User: The target is a carbohydrate porin from an unclassified Hydrococcus.

Target sequence: MSRFGRQNPIYRLIESGGIGLEYEFNDRLSLGLGYYNQEAEDSKSGDGLFNGDYSASAKLEFEPNEQFLLALLYVHAYNDTNLATGTGSLRSQLDLNRPVIGNSYSLETSWQLHPNFAIGGWVGFTDAIVLNLGEADVWNYALTLAFPDVGGEGNLLGVIVGQEPKLTNTSGFLIDGKKSDPDTSLHLEAFYRYQIRDNISITPGLIWITAPDHNNDNGDFVVLTIRTTFDF

Starting minibinder: GIRITIVLLIFLNSDDGKPDESPAIDLHSFLPSFASFLLDEDEARFIYSYYRKYYKKNKKKGKKKSIFIILYIKIDIR

Co-folded model of the target and the binder:
């Protein structure tokens, strides 16, 4: 039931076709390795696994029991024109029309401290090298809270507080005259899954992005959601 | 089995009234990140493309605040 590490933005760097290997040292410790070509799924251009953008990943997972997970993730990514994080500020994308080598490191955890309470989250750091120009630092993190069976068996309250990828430093160049994003935007999310029946649930939720593009000059963004799921 | 998922979304944006600048900047901040539990990637991609269409329409009208309502239906065979 540990799902909190799977939503880490750093996984965007490895979303492509590729080859992976999973090795279990024992019941508690495993290593995952992957090599991916980000254009491998593009049938229009005829690009193969070894053309264009690529990434390689290593993930070490430690699950000493059913209540605790700790993971270390490393991603090495090469992209021809930018850093393809997919979310966060525009500055953190490093869209400078130059090849970018990203070395990303992440720590993820989930800990069910009580049948009705679990805490988790992640922190990620990317050291990006913009070829023949300089380097940049990008950070992301989140804290997650889960409250299983609160308000009845099968229900779930979830809360997320996080920072999407943020440019925190550059060396050798400036973006928009700056070495970092000007401010910090928070991703705030809460939802409550109400299990009406074994096969029917309704989940109201809220997402609040306080300063889009990590810039307090921008208006905030609120998304209200209602998800209804029917399983037959 | 079959899974049917229905998602109703209401977007509220408190832009400062500069229609040519804010939504383009918001593009990467609009997309629910991989940190979200409310939306999976397929839902996020659909909603993002739909939001851009509505934003372009409302930008021509010069609105400072935007409200968008989106209904998304997904059917999976399991």
């Amino acid at each position: 039931m540990s799902r909190f590490g799977r939503q880490n933005p750093i996984y965007r760097l490895i979303e492509s076709g590729g080859i992976g290997l999973e090795y279990e040292f024992n019941d508690r410790l495993s290593l995952g390795l992957g090599y991916y070509n980000q254009e491998a799924e593009d049938s229009k251009s005829g690009d193969g696994l070894f053309n264009g953008d690529y990434s390689a990943s290593a993930k070490l997972e430690f699950e000493p029991n059913e209540q605790f997970l700790l993971a270390l993730l490393y991603v090495h990514a090469y992209n021809d024109t930018n850093l393809a994080t997919g979310t966060g500020s525009l500055r953190s994308q490093l869209d400078l029309n130059r090849p970018v080598i990203g070395n990303s490191y992440s720590l993820e955890t989930s800990w069910q401290l009580h049948p009705n309470f679990a805490i988790g989250g992640w922190v990620g750091f990317t050291d990006a090298i913009v070829l023949n120009l300089g380097e940049a630092d990008v950070w992301n993190y989140a804290l997650t809270l889960a409250f299983p069976d609160v308000g009845g068996e099968g229900n779930l309250l979830g809360v997320i507080v996080g920072q999407e990828p943020k440019l925190t430093n550059t060396s050798g160049f400036l973006i928009d005259g700056k070495k970092s994003d000007p401010d910090t935007s928070l991703h705030l999310e809460a939802f409550y899954r109400y299990q009406i029946r074994d096969n029917i649930s309704i989940t109201p939720g809220l997402i609040w992005i306080t300063a889009p593009d990590h810039n307090n000059d921008n208006g905030d963004f609120v998304v209200l959601t209602i998800r209804t799921t029917f399983d037959f | 089995g079959i899974r049917i998922t229905i998602v109703l979304l209401i977007f509220l944006n408190s832009d400062d009234g500069k229609p040519d600048e804010s939504p383009a900047i918001d593009l990467h901040s609009f997309l629910p990140s991989f940190a979200s539990f409310l939306l999976d990637e397929d839902e996020a991609r659909f909603i993002y493309s739909y939001y851009r269409k509505y934003y372009k329409k409302n930008k021509k009208k010069g609105k400072k605040k935007s409200i968008f309502i989106i209904l998304y239906i997904k059917i999976d065979i399991r």

Advisor: All structures and outcomes here are predictions, with no binding measurements behind them.

User: How does the binder fare with G1L+I4R+F37N+D40Q in the first round?

Advisor: Binder G1 grazes target F232, and I4 pairs its backbone with target F230 while resting against F230 and F232. Binder F37 sits among target F4, Q7, I160 and F191, its backbone hydrogen-bonded to E189. Binder D40 has no consistent partner.

The combination is predicted to be severely damaging, and no reliable bound arrangement emerges. Putting charged or polar groups against hydrophobic surfaces is a plausible cause, though no replacement is isolated. The starting design remains the current lead.

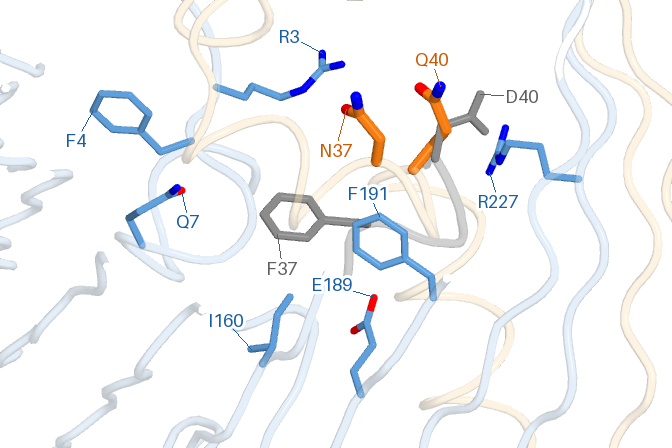
F37N+D40Q near target F4, I160, E189 and F191, with old side chains in gray, new ones in orange and target residues in blue. Only one of the repeated predictions is pictured each time, with dashes for its possible hydrogen bonds; the text follows the consensus of the predictions, so the two can differ.

User: What about L12I+N13H+S22G+D76E?

Advisor: At the end of the binder's first strand, L12 pairs with and leans on target V222, while N13 touches target F221 and hydrogen-bonds to the D220 backbone. Binder S22 and D76 make no lasting contact.

This set is computed to be favorable and becomes the current lead. I12 keeps the backbone pairing, and H13 adds packing and a hydrogen bond at target G219. Elsewhere, binder S29 bonds to target D213, and binder F34 meets target W122 and I160. Histidine's longer reach may help, but the credit cannot be divided.

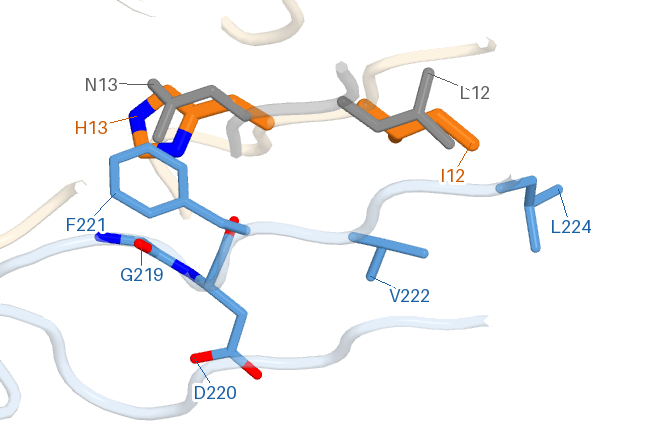
L12I+N13H beside target G219, D220, F221 and V222.

User: What happens with I12L+L31P+P32R+A35R?

Advisor: Binder I12 pairs with target V222. In the binder's long loop, L31 brushes target E164, P32 rests on target H187, and A35 on target W122.

The variant is a poorer predicted binder and is dropped. L12 regains packing against V222, but P31 and R35 only skim target I209 and R6, respectively, and R32 bonds to the target G86 backbone. Binder L9 loses target V223, and S29 loses its bond to target D213. Moving a proline and adding bulky arginines probably disturbs the loop's fit.

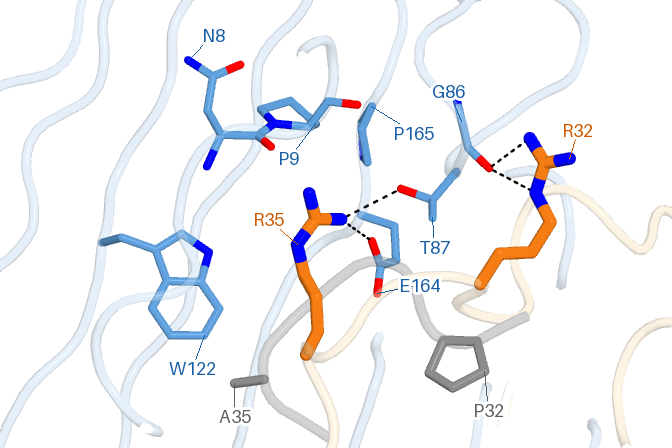
P32R+A35R near target G86, T87, W122 and E164.

User: And R3V+Y51R?

Advisor: R3, in the binder's first strand, lies against target T229 and forms a salt bridge with D231. Y51, in the binder's helix, has no regular target contact.

The calculation strongly disfavors the pair and finds no dependable complex, so the current lead stays. Valine cannot keep the salt bridge, which may explain the loss, although R51 could also upset the binder's fold.

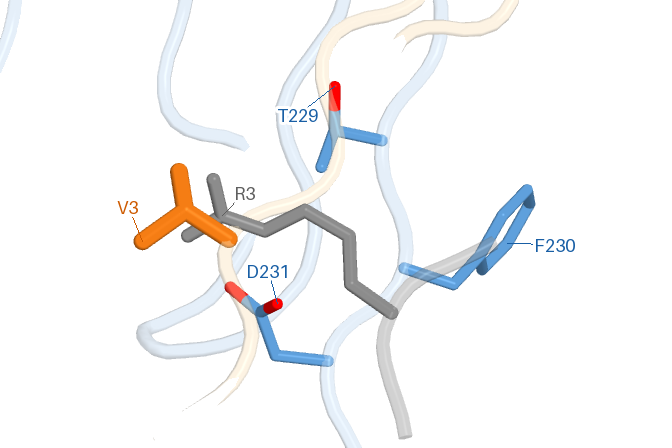
R3V overlaid on the earlier pose beside target T229, F230 and D231.

User: What does I4N do alone?

Advisor: Binder I4 shares backbone hydrogen bonding with target F230 and packs against F232.

This replacement is predicted to be highly damaging and is discarded. No convincing placement remains. Asparagine can offer the same backbone bonds, so the likely problem is its polar side chain, which suits an aromatic neighbor poorly and favors strands less than isoleucine does. That also fits the round containing I4R.

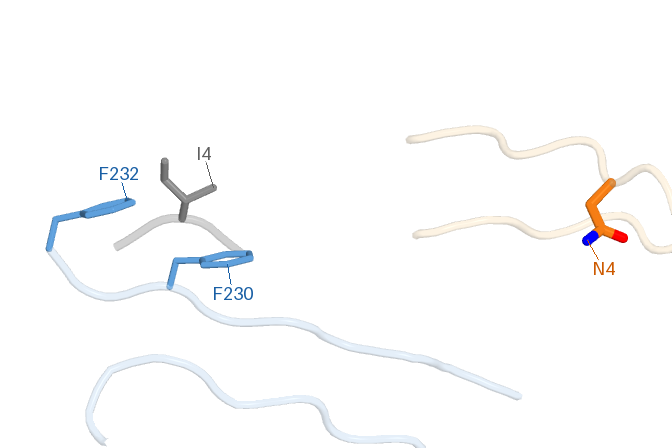
I4N overlaid on the earlier pose beside target F230 and F232.

User: How about F34Y?

Advisor: F34, in the binder's loop, contacts target P9, W122, I160, G162 and H187.

Tyrosine is predicted to be tolerated, with essentially no change, so the current lead keeps F34. Y34 retains target P9 and W122, touches E164 and hydrogen-bonds to the Q163 backbone. The new polar contact may roughly offset the packing given up.

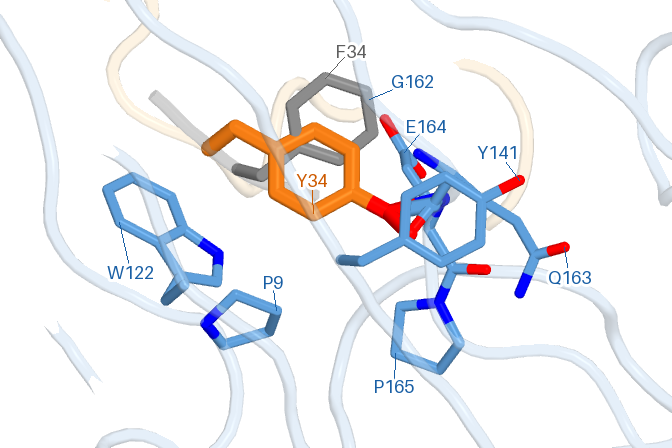
F34Y among target P9, W122, Q163 and E164.

User: What about P19D+F34Y?

Advisor: Binder P19 is a loop residue without a stable target partner, and F34 still occupies the patch around target P9, W122 and I160.

Together they are predicted to be advantageous, and both enter the current lead. Y34 now pairs its backbone with target Q7 and lies along Q7, N8 and P9, while D19 finds no steady partner. Since F34Y alone is neutral, P19D appears to make the difference, by itself or in concert with tyrosine. Removing proline may let the loop settle differently.

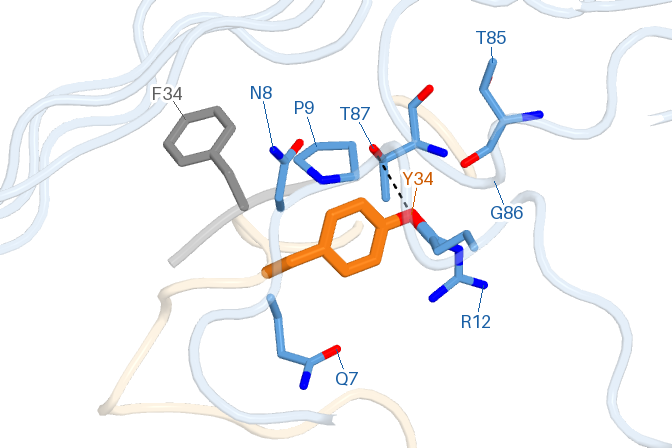
F34Y near target Q7, N8, P9 and R12.

User: How does I25Q+K74R compare?

Advisor: Binder I25 nestles against target P212, N218 and F221. K74, on the binder's second strand, sits near the similarly charged target R227.

The pair is computed to be unfavorable and is left behind. Q25 contacts target L90 instead, and R74 has no persistent contact. Losing isoleucine's nonpolar packing probably outweighs any relief of charge repulsion.

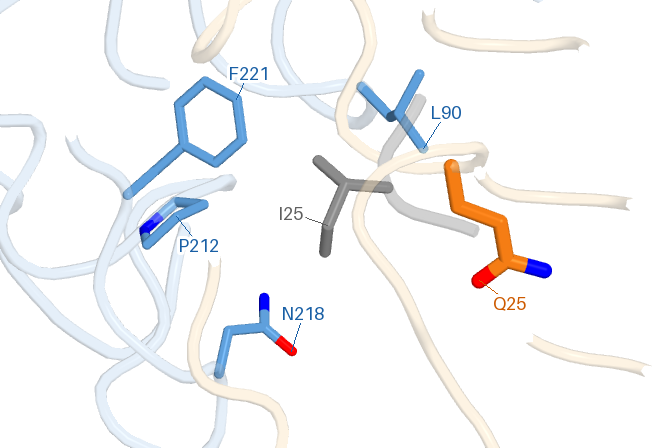
I25Q with target L90, P212, N218 and F221.

User: And F11V?

Advisor: F11, on the binder's first strand, lies across target F221 and V223.

Valine gives a poorer predicted binder, so F11 stays. V11 touches the same residues, but a small side chain presumably covers them less fully and cannot make aromatic interactions with F221. Keeping the same neighbors need not mean keeping the same fit.

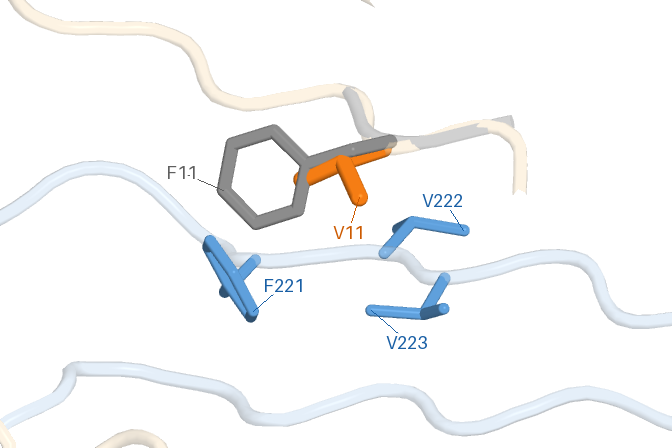
F11V beside target F221, V222 and V223.

User: What comes of I25H?

Advisor: The current lead still has I25 against target P212, N218 and F221.

Histidine is heavily disfavored by the calculation and is not adopted. H25 holds no consistent target contact. Binder F30 gains target P212, but binder L9 and Y34 lose their packing on target V223 and Q7, respectively. Taken with the glutamine round, this suggests that a nonpolar side chain here anchors the loop.

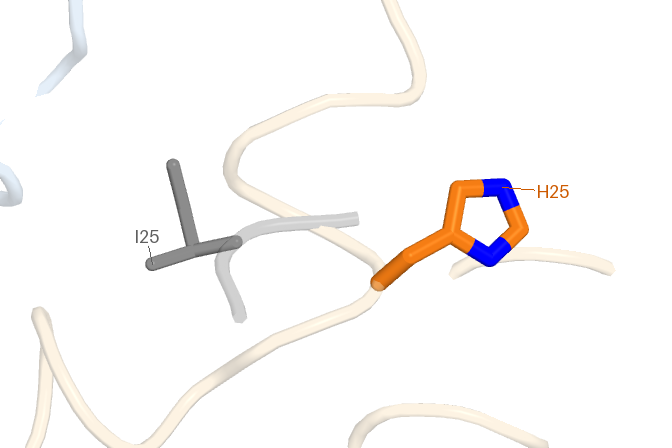
I25H with the old binder overlaid on the new pose and no target residue near enough to draw.

User: What is the prediction for L8V+I12M+F37Y+E43Q?

Advisor: Binder L8 and I12 pair through their backbones with target I226 and V222. Binder F37 packs against target I160 and F191, with a backbone bond to E189, and binder E43 forms a salt bridge with target R227.

The set is computed to be very unfavorable, leaving the current lead unchanged. There is no trustworthy complex to inspect. Removing the salt bridge or adding a hydroxyl at a hydrophobic patch could each be costly, and the strand replacements cannot be ruled out.

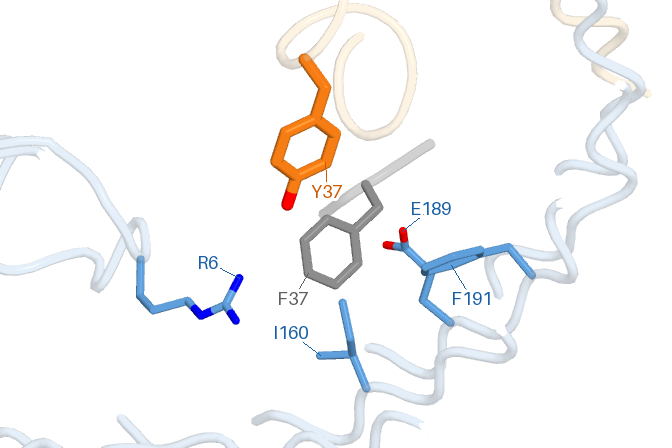
F37Y overlaid on the earlier pose near target I160, E189 and F191.

User: What about G1I+I6T+D26M+F30W?

Advisor: Binder G1 and D26 lightly touch target F232 and L90, respectively. Binder I6 pairs with target T228, and F30 rests on target F221.

This is a much poorer predicted binder and is set aside. I1 and T6 keep the earlier contacts, but M26 takes up target F221 while W30 shifts to I209. Binder E21 and A24 reach target L90, and I25 trades target N218 for D213. The larger side chains may push the loop into a less suitable arrangement, though their effect is not separated from that of the polar T6.

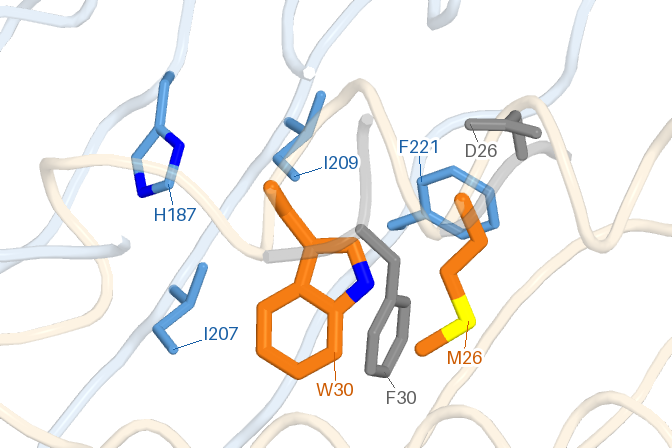
D26M+F30W near target H187, I207, I209 and F221, with the old binder overlaid on the new pose.

User: How does I2K+H28R+Y34F do?

Advisor: Binder I2 pairs with target F232. Binder H28 fits against target G86, T87 and Q93 and pairs with G88, while Y34 pairs with target Q7 and lies along Q7 to P9.

The calculation disfavors the combination, so none of it carries forward. K2 keeps its pairing and adds packing on F232. R28 touches target L90, hydrogen-bonds to Q93 and forms a salt bridge with D95, but F34 only grazes target Q7 and H187. The new contacts apparently fail to repay the loop's lost backbone pairing.

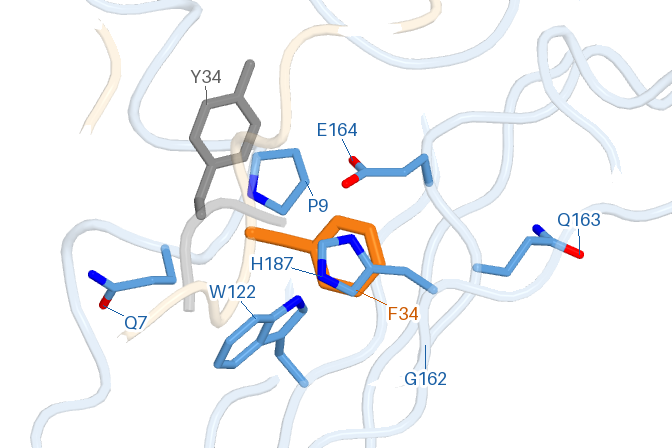
Y34F near target Q7, P9, W122 and H187.

User: And G1A+A24L+L27F?

Advisor: Binder G1 just reaches target F232, while loop residues A24 and L27 have no sustained target contact.

These replacements are favored by the calculation and join the current lead. A1 still only brushes F232, and neither L24 nor F27 steadily engages the target, although binder P32 gains packing on target I209. Direct contacts do not explain the gain; an effect on loop shape is possible.

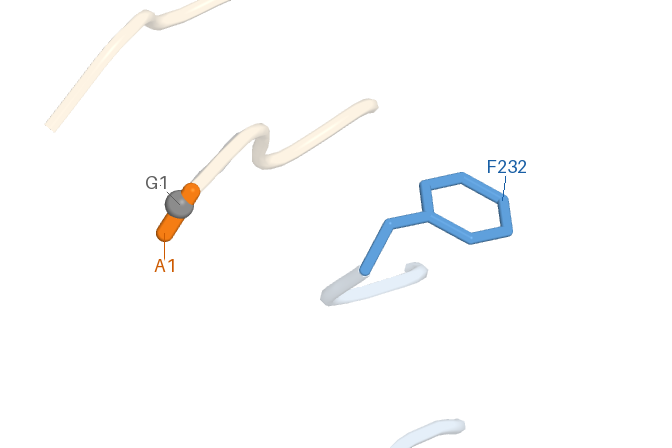
G1A beside target F232.

User: What does H13Q do?

Advisor: In the current lead, H13 rests against target G219 and F221.

Glutamine is predicted to be advantageous and is kept. Q13 preserves that packing and hydrogen-bonds to the G219 backbone, while neighboring binder S14 gains backbone pairing with target D220. A flexible amide, longer than the original asparagine, may let the strand pair a little farther along the target.

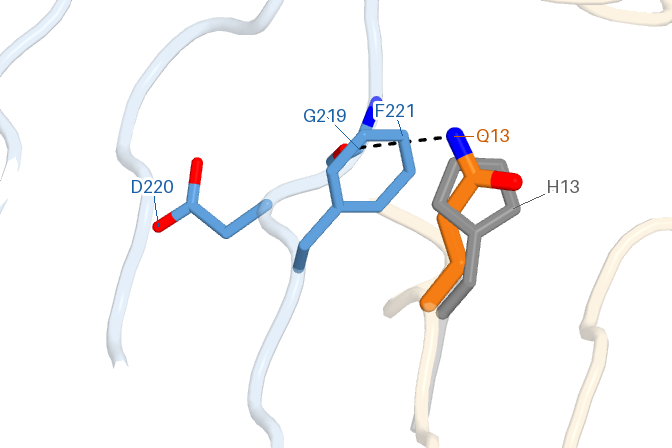
H13Q beside target G219, D220 and F221.

User: Which design comes out best overall?

Advisor: The current lead, carrying G1A+L12I+N13Q+P19D+S22G+A24L+L27F+F34Y+D76E. It is a far better predicted binder than the start, with a confidently modelled interface.

Final sequence: AIRITIVLLIFIQSDDGKDDEGPLIDFHSFLPSYASFLLDEDEARFIYSYYRKYYKKNKKKGKKKSIFIILYIKIEIR

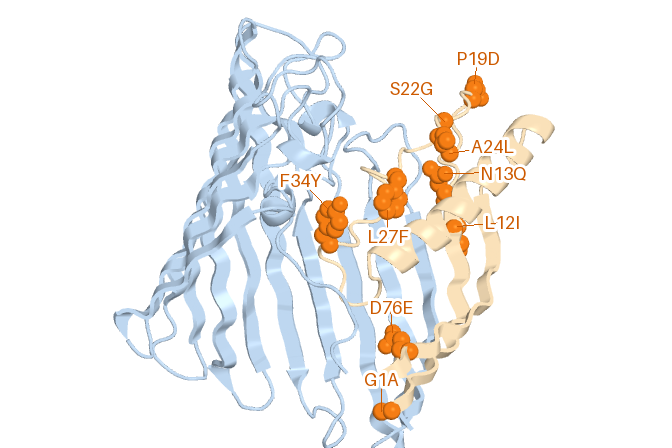
The whole final complex, with the target in pale blue, the binder in pale orange and side chains that differ from the start as orange spheres.

User: What does this target want from a binder?

Advisor: The predictions favor backbone pairing from binder I2 to S14 along target F232 to D220. Side chains matter along this stretch: single replacements support hydrophobic I4 against target F232, large aromatic F11 over target F221 and V223, and hydrogen-bonding Q13 at target G219.

They also favor a closely fitted loop, with nonpolar I25 against target P212 and F221. Binder position 34 accepts either phenylalanine or tyrosine, with Y34 pairing to target Q7 once D19 is present. Evidence from combined replacements is less direct, but supports keeping binder H28 by target T87, F37 on target I160 and F191, positive R3 opposite target D231, and negative E43 opposite target R227. Binder L38 also packs around target F191 and I207, though it is never varied.

The calculation argues against polar side chains at binder positions 4 and 25 and against shrinking position 11. More tentatively, it disfavors removing those salt bridges or crowding the loop's contact positions with bulkier residues. Loop positions without steady target contacts are worth varying, since they feature in several of the favored rounds.